Target, a lipocalin-like domain-containing protein from Persicobacter: MNPDGIWNYMEDFGYGKSFGTVEIKSANGIISGIFQLREESEGEAPFEVELKARGKIEDNHLKLQATDYKITKGDPEMDYQLDSWDGQIINDQLIVGEAEDAQGVLGIFTFKREKA

Starting antibody Fv: VH: QVQLQQSDAELVKPGASVKISCKASGYIDIVDIIHWAKQKPEQGLEWIGYIFPYVNLGKYNEKFKGKATLTADKSSSTAYMQLNSLTSEDSAVYFCKRNTIGHWGQGTTLTVSS VL: DIQMTQSPASLSVSVGETVTITCRASENIGSSLAWYQQKQGKSPQLLVYASSKLADGVPSRFSGSGSGTQYSLKINSLQSEDFGSYYCQHTTTSPTTFGGGTRLEIK

Predicted starting complex, target first:
């Protein structure tokens, strides 16, 4: 499957959620992504973050590792922990899986394409 | 305030199969999962796996592959665990739990007796 | 797989004492640790999540701490309703394994 394009992102990590978009590009077996996310957690001010990630597809799994972040709305001095993603490709419209960071609880995420 | 209601206790013979249900009282979201765990008397909890109900996709502890099959029906907000080729080692209380840090069902006692 | 080593396996204590239960993870799990209390014949009940956050309705005599690979659950001024079993669980990646449990008994 070709993962390129814009995907809707949702994640639930128990005490909060994250949602937005992911733009995926692939070249020479290397996949890059740009996430534009809003995060909302219990008892904390919401913020927005842009993440850059790199990874690959292996055994029908999309595996991504965040490499950089930029707080685009909220406290620019925030120490944001970079995520990793392991998603199983369900079909051309849906990827589901686990996301984790060093401070968090196991997140459950989806990439879902906008209606074709 | 999601509540999980599990099916009633089962008494079965060795070699049989059993299907345990876990019904959520609320809406199942695209990001929800249902975990399953096993607890034998006077022993700890073992994680069996989880089901992604929205897409009916299970992930398993290697120890339980072939023993347990996880399924779900998102329209009824119900997850299922089938246990095959039952032996006395399968006698335990089985719990479901919504999400990684969520609410537990009340448990279903399985007794495998000849 | 991440292994969780919980100690002690059992503990006899009196009402009013302070108890500490520990868990060690075989690799760094950050803050991704939960603690549960289980009364005999009942399902586990969440006490602590994200290593140190108290679940709703849990008395303030319970506290969780730790990061990296070492974690503790502390019960100050133990009450009669606190006897039972306690489990830790890491919540980083699948499989989300449990510690072996601690049975807390009245002395």
């Amino acid at each position: 499957m070709n993962p390129d394009g814009i995907w809707n992102y949702m994640e639930d990590f128990g005490y909060g959620k994250s949602f937005g978009t992911v733009e995926i590009k692939s070249a020479n077996g290397i996949i890059s992504g740009i996430f534009q996310l809003r995060e909302e957690s219990e008892g904390e001010a919401p913020f927005e973050v842009e993440l850059k990630a790199r990874g690959k597809i292996e055994d029908n799994h999309l595996k991504l590792q965040a490499t950089d972040y930029k707080i685009t709305k909220g406290d620019p001095e925030m120490d944001y922990q970079l995520d990793s993603w392991d998603g199983q490709i369900i079909n051309d419209q849906l990827i589901v899986g686990e996301a984790e960071d060093a401070q968090g609880v196991l997140g459950i995420f989806t990439f879902k394409r906008e209606k074709a | 305030q999601v509540q999980l209601q599990q099916s009633d206790a089962e008494l079965v013979k060795p070699g049989a199969s059993v299907k345990i249900s876990c019904k959520a009282s609320g809406y199942i979201d695209i990001v929800d999962i249902i975990h399953w765990a096993k607890q034998k008397p006077e022993q700890g909890l073992e994680w069996i796996g989880y089901i992604f109900p929205y897409v009916n996709l299970g992930k398993y502890n290697e120890k339980f592959k072939g023993k347990a099959t996880l399924t779900a029906d998102k329209s009824s907000s119900t997850a299922y665990m089938q246990l095959n080729s039952l032996t006395s080692e399968d006698s335990a209380v089985y719990f479901c739990k919504r999400n990684t840090i969520g609410h537990w069902g009340q448990g279903t006692t399985l007794t495998v007796s000849s | 797989d991440i292994q969780m080593t919980q100690s002690p396996a059992s503990l006899s204590v009196s009402v009013g004492e302070t108890v500490t239960i520990t868990c060690r993870a075989s690799e760094n799990i950050g803050s991704s640790l939960a603690w549960y209390q289980q009364k005999q014949g009942k399902s586990p009940q969440l006490l602590v999540y994200a290593s140190s956050k108290l679940a709703d309705g849990v008395p303030s005599r319970f506290s969780g701490s730790g990061s990296g690979t070492q974690y503790s659950l502390k019960i100050n001024s133990l009450q009669s309703e606190d006897f039972g079993s306690y489990y830790c669980q890491h919540t980083t990646t699948s499989p989300t394994t449990f510690g072996g449990g601690t049975r807390l008994e009245i002395k």

The site lay mostly on the target's strands, where hydrophobic M10, L94, V96, V105, L106 and I108 sat among acidic D12, E98 and E100. Neighboring loops supplied G14, Y15, E42, E44 and Q103. At the start, VH covered much of the hydrophobic surface, while VL met target Y15 and the stretch from E98 to L106.

All structures and binding outcomes here were computed, and none was measured. Numbering is sequential along each chain; antibody residues carry VH or VL, and the rest belong to the target. Each step was made on, and compared with, the parent, meaning the best design up to that point.

## Step 1: VH 101 and VL 32

VH I101V/VL S32D was predicted to bind worse, and the parent stayed. In CDR-H3, VH I101 had rested on target V105, whereas valine only grazed G14. In CDR-L1, VL S32 lost its hydrogen bond to the G104 backbone, and VL S94 also lost one to E98. Aspartate cannot donate a hydrogen bond as serine does, which may have contributed.

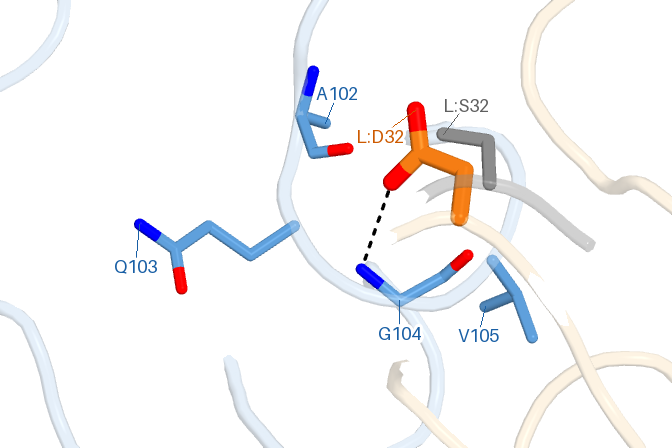
VL S32D near target Q103, G104 and V105, with the old side chain gray, the new one orange and target residues blue. Here and below, any dashes link polar atoms that lie close in one sampled model; the text follows the consensus of the predictions, so the two can differ.

## Step 2: VH 50 and 57

With VH Y50H/L57V, the modelled interface deteriorated sharply, and no reliable complex emerged. In the parent's CDR-H2, VH Y50 lay against target E98 and hydrogen-bonded to it, while VH L57 touched Q88. The shorter replacements may have failed to reach these partners.

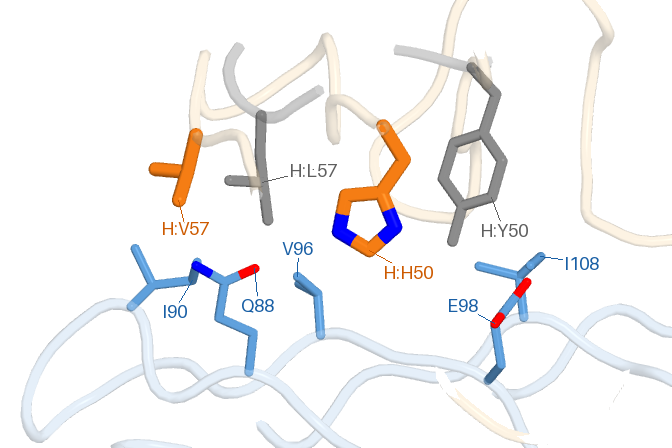
VH Y50H/L57V with target Q88, V96, E98 and I108.

## Step 3: VH 101 and VL 94

VH I101L/VL S94K scored above the parent and replaced it. Leucine settled on target G14 instead of V105, while the CDR-L3 lysine gave up serine's hydrogen bond to E98 and found no stable partner. VH I30 and VH V55 gained target L94, and VH V31 traded D12 for T110; VH Y50 stopped packing against E98 but still bonded to it. Better hydrophobic contact, or added positive charge near an acidic surface, could have been responsible.

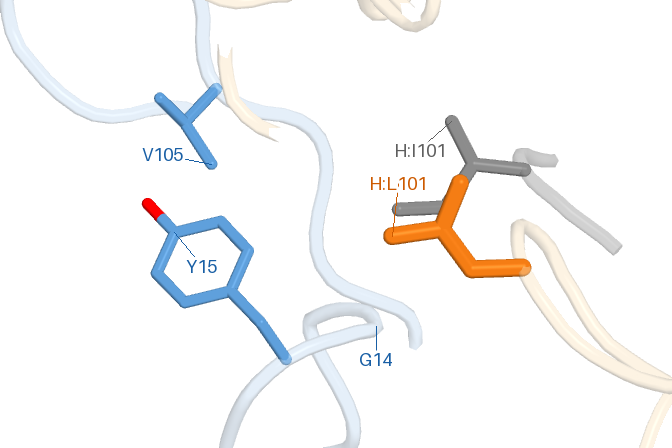
VH I101L with target G14, Y15 and V105.

## Step 4: VH 52 and 59

After VH F52Y/K59R, the modelled interface deteriorated. Tyrosine kept phenylalanine's contacts with target V96 and I108 but not G97. Arginine formed a salt bridge with E98, where lysine had only brushed Q88. VH V31 regained D12, and VH V55 lost V96. The added hydroxyl may have disturbed a snug hydrophobic patch, and a new salt bridge was not enough to earn the pair a place.

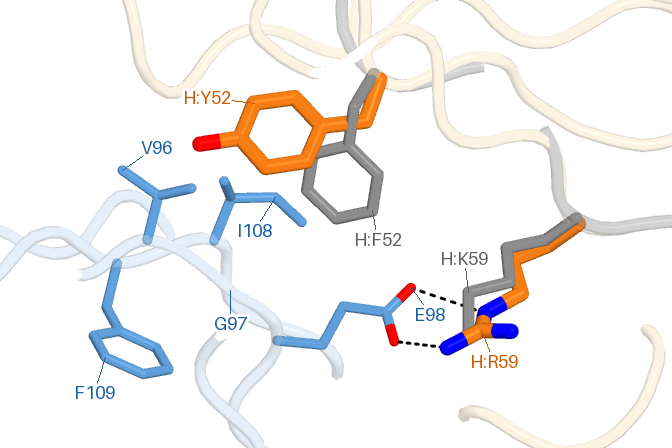
VH F52Y/K59R with target V96, G97, E98 and I108, the old binder laid onto the new pose.

## Step 5: VH 52 and 57

VH F52D/L57K scored far below the parent, with no dependable pose. VH F52 had covered target V96, G97 and I108, and VH L57 had leaned on Q88. Both became charged, and burying aspartate against hydrophobic side chains was probably especially costly.

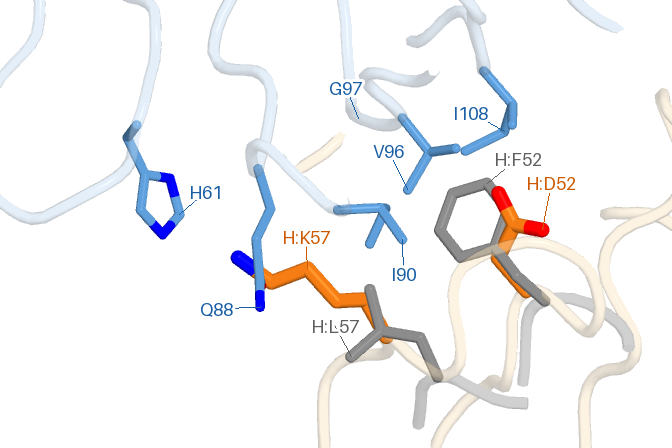
VH F52D/L57K laid onto the parent's pose, with target Q88, V96, G97 and I108.

## Step 6: VL 29 and 92

VL I29L/T92I was predicted to bind much worse, and the model could not place it with confidence. VL I29 had only skimmed target Q103, and VL T92 had skimmed G104 and L106. Such light contacts did not explain the loss; the residues may have supported the shapes of CDR-L1 and CDR-L3.

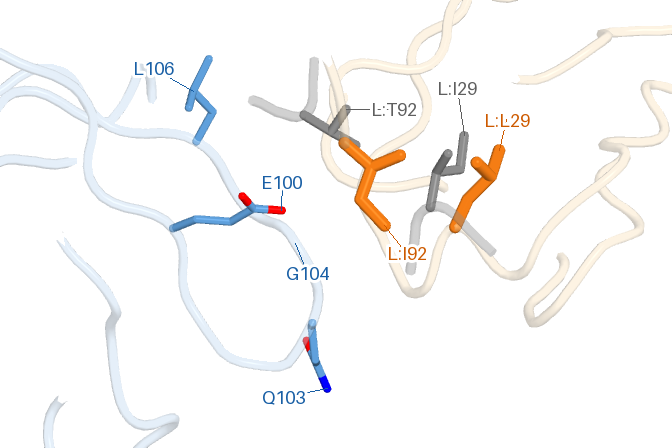
VL I29L/T92I with target E100, Q103, G104 and L106.

## Step 7: VH 33 and VL 92

The pair VH I33T/VL T92S scored far lower, leaving the binding mode uncertain. Threonine put a smaller, polar side chain where VH I33, in CDR-H1, had met target I108, plausibly weakening a hydrophobic contact. Serine removed a methyl group from VL T92, at the margin of G104 and L106.

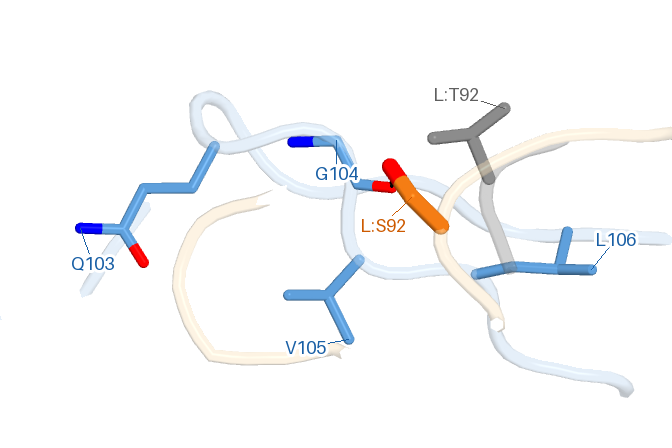
VL T92S with target Q103, G104, V105 and L106.

## Step 8: VH 50 and 52

With VH Y50K/F52M, predicted binding was far worse and no trustworthy pose remained. VH Y50 had hydrogen-bonded to target E98, and VH F52 had lain over V96, G97 and I108. Lysine could in principle pair with glutamate, and methionine is hydrophobic, but flexible chains were probably poor substitutes for the rigid rings.

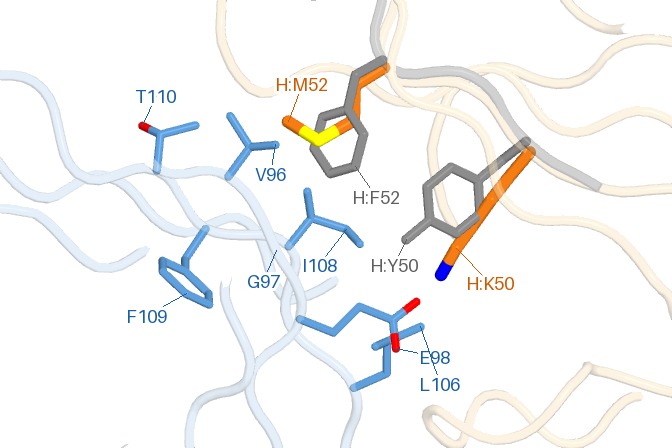
VH Y50K/F52M laid onto the parent's pose, with target V96, G97, E98 and I108.

## Step 9: VH 33 and VL 30

VH I33F/VL G30H fell far below the parent and gave no convincing complex. Both replacements added a ring, one where VH I33 met target I108 and one where VL G30 passed close to Q103. Either could have crowded the interface.

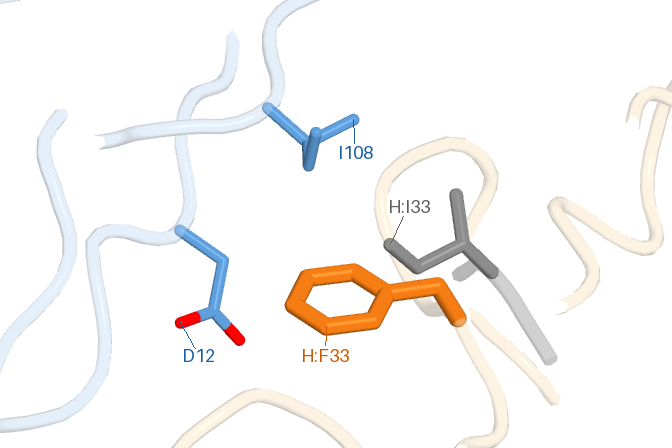
VH I33F with target D12 and I108.

## Step 10: VH 33 and VL 30

For VH I33V/VL G30A, predicted binding was essentially unchanged, and the parent was retained. Valine preserved the contact with target I108, alanine made fuller contact with Q103 than glycine had, and VH Y50 also reached I108. Together with steps 7 and 9, this suggested that VH 33 suited a compact aliphatic residue.

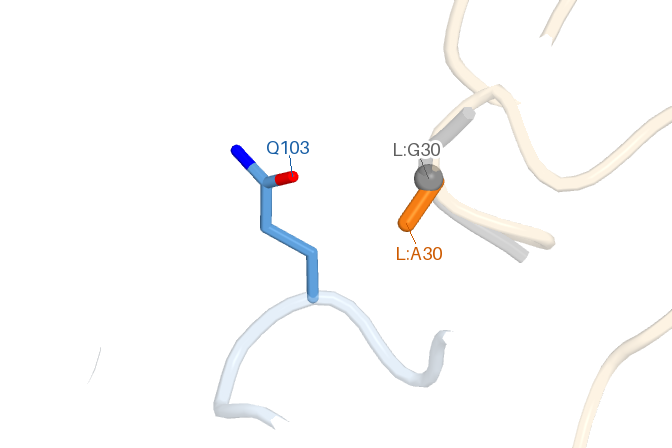
VL G30A beside target Q103.

## Step 11: VL 49 and 50

VL Y49L/A50G was predicted to bind worse. The framework residue VL Y49 had lain against target Y15 and hydrogen-bonded to E42; leucine, lacking a hydroxyl, kept only the Y15 contact. Glycine lost alanine's faint touch on Y15. These losses apparently outweighed any relief from VH D32 no longer sitting near the like-charged D12.

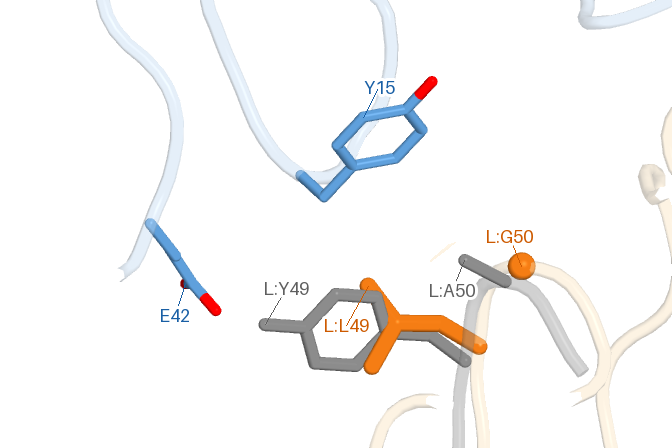
VL Y49L/A50G with target Y15 and E42.

## Step 12: VL 91 and 92

Under VL T91N/T92E, the modelled interface deteriorated greatly. Both threonines had grazed target G104 and L106. Asparagine did the same, but glutamate sat near E100, a likely repulsion. VL T93 lost its hydrogen bond to E100, and VH V55 left L94 and V96. Gains at E98, a salt bridge from VL K94 and packing from both it and VH Y50, did not compensate.

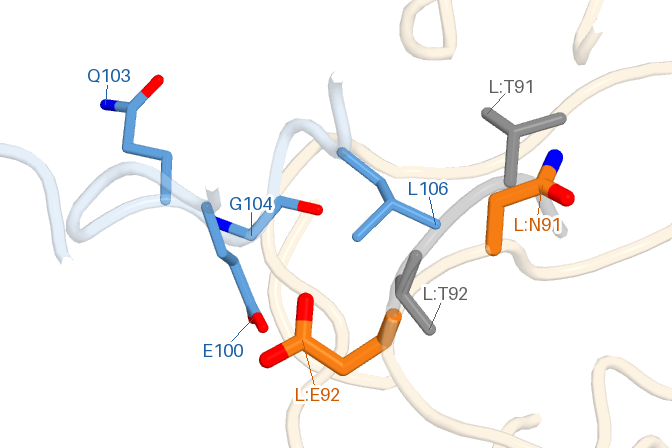
VL T91N/T92E with target E100, Q103, G104 and L106.

## Step 13: VL 32 and 92

VL S32F/T92Q scored far below the parent, and its placement was unreliable. VL S32 had hydrogen-bonded to the backbone of target G104 and V105, which a bulky phenylalanine side chain could not do. Glutamine also lengthened VL 92 beside G104 and L106, so the cause remained ambiguous.

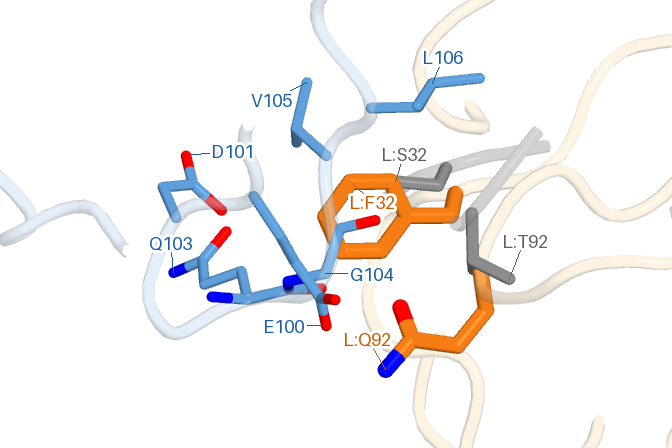
VL S32F/T92Q laid onto the parent's pose, with target E100, G104, V105 and L106.

## Step 14: VL 91 and 93

With VL T91H/T93V, the modelled interface improved, and this became the parent. VL H91 restored a backbone-to-backbone hydrogen bond with target L106, present at the start but since reduced to a faint contact. Valine gave up threonine's hydrogen bond to E100 while still resting on E100 and L106, and VH L101 gained Y15. Because the restored bond used main-chain atoms, any benefit from histidine probably came through positioning CDR-L3.

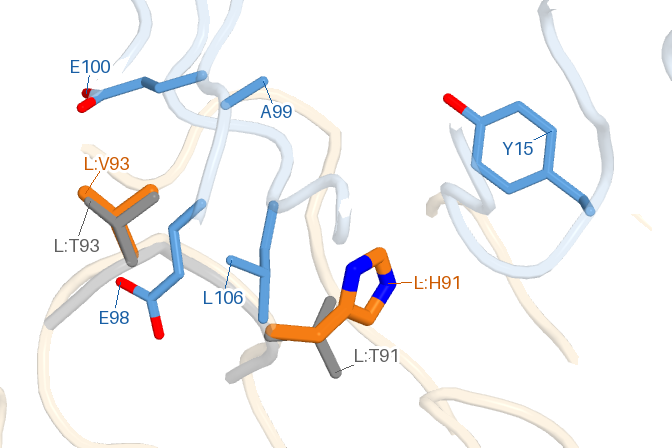
VL T91H/T93V with target Y15, E98, E100 and L106.

## Step 15: VL 32 and 49

VL S32W/Y49V was predicted to bind far worse, without a credible pose. It removed the hydroxyls that linked VL S32 to the target V105 backbone and VL Y49 to E42. Tryptophan probably needed too much room, while valine offered less surface to Y15 and E42.

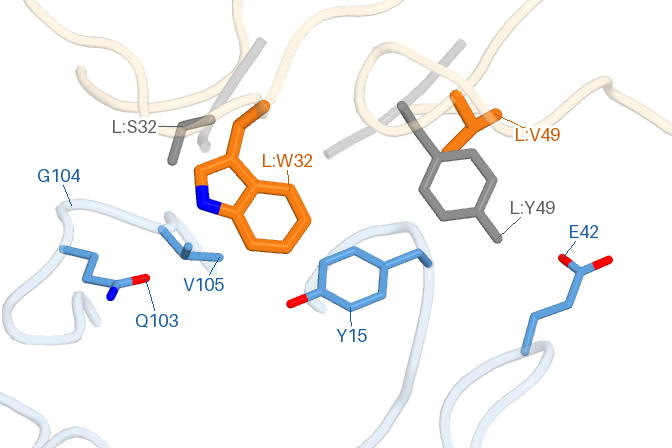
VL S32W/Y49V with target Y15, E42, G104 and V105.

## Step 16: VH 52 and VL 32

The combination VH F52I/VL S32H scored much lower. Isoleucine held target V96 but lost G97 and I108. Histidine bonded to the Q103 backbone instead of V105 and pressed against Q103, G104 and V105. Meanwhile VL H91 lost its backbone bond to L106 and VL A50 lost Y15, suggesting that the larger residue gained local contacts by displacing its neighbors.

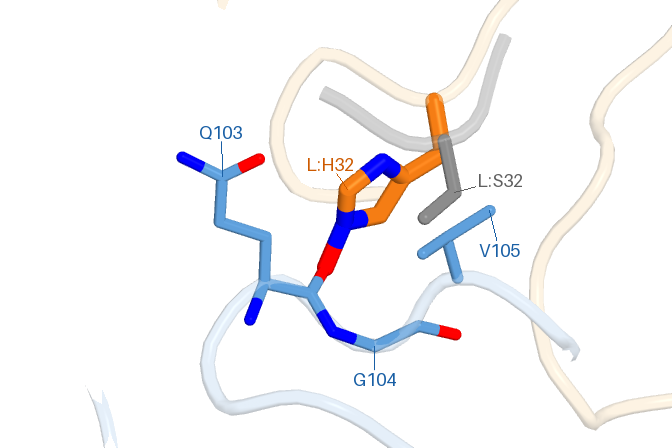
VL S32H with target Q103, G104 and V105.

## Step 17: VH 31 and 101

With VH V31Y/L101R, the modelled interface deteriorated severely. VH V31 had nestled among target M10, E11, I108, F109 and T110; tyrosine, probably too large, retained only M10 and T110. Arginine lost leucine's contact with Y15, though it stayed on G14, bonded to that backbone and formed a salt bridge with E42. VL K53 also gained Y15. The polar gains apparently could not repay the lost hydrophobic fit.

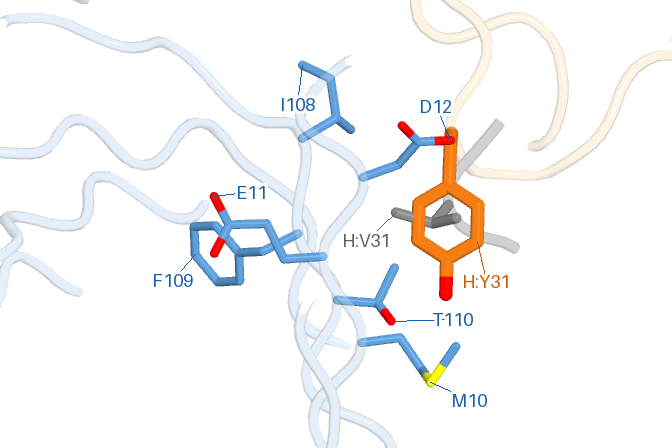
VH V31Y with target M10, E11, I108, F109 and T110.

## Step 18: VH 56 and VL 55

VH N56G/VL A55K was predicted to bind better and was carried forward. VH 56 had no lasting target contact before or after, and the CDR-L2 lysine only brushed E42, where alanine had no partner. Direct contacts explained little. Glycine may have eased the CDR-H2 backbone, or lysine may have complemented the acidic surface.

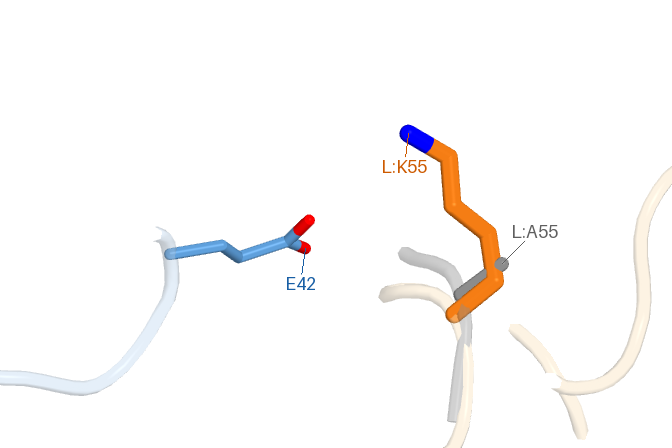
VL A55K beside target E42.

## The resulting design

The best design came from step 18 and carried VH N56G/I101L and VL A55K/T91H/T93V/S94K. It scored far above the start, with a confidently modelled interface.

Final sequence: VH: QVQLQQSDAELVKPGASVKISCKASGYIDIVDIIHWAKQKPEQGLEWIGYIFPYVGLGKYNEKFKGKATLTADKSSSTAYMQLNSLTSEDSAVYFCKRNTLGHWGQGTTLTVSS VL: DIQMTQSPASLSVSVGETVTITCRASENIGSSLAWYQQKQGKSPQLLVYASSKLKDGVPSRFSGSGSGTQYSLKINSLQSEDFGSYYCQHHTVKPTTFGGGTRLEIK

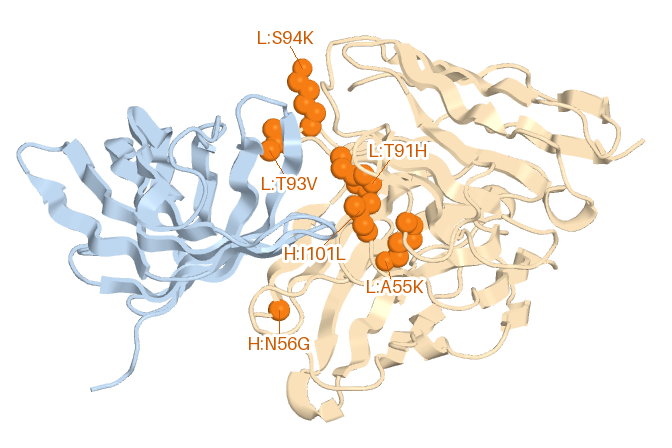
The final complex, with the target pale blue, the binder pale orange and side chains that differ from the start as orange spheres.

## What the target wanted

Because replacements came in pairs, preferences at single positions remained inferences. On the target's hydrophobic strands, the predictions favored close-fitting nonpolar residues: valine at VH 31 among M10 and I108 to T110, isoleucine or valine at VH 33 on I108, and phenylalanine at VH 52 over V96 and I108. VH I30 and VH V55 extended this cover to L94, VH L57 met Q88, and leucine at VH 101 suited G14 and Y15.

Around that patch, they favored tyrosines at VH 50 and VL 49 for hydrogen bonds to target E98 and E42, and a small serine at VL 32 against the G104 and V105 backbone. In CDR-L3, the preferred arrangement had VL H91 bonded backbone to backbone with L106, VL V93 on E100 and L106, and VL T92 untouched, since every pair that changed it scored far lower.

Lysines at VL 55 and VL 94 accompanied predicted gains near this acidic site, but new salt bridges did not rescue variants that lost packing. The predictions argued against bulky rings at VH 31, VH 33 or VL 32, added acidic residues at the interface, and giving up the aromatic side chains at VH 50, VH 52 or VL 49.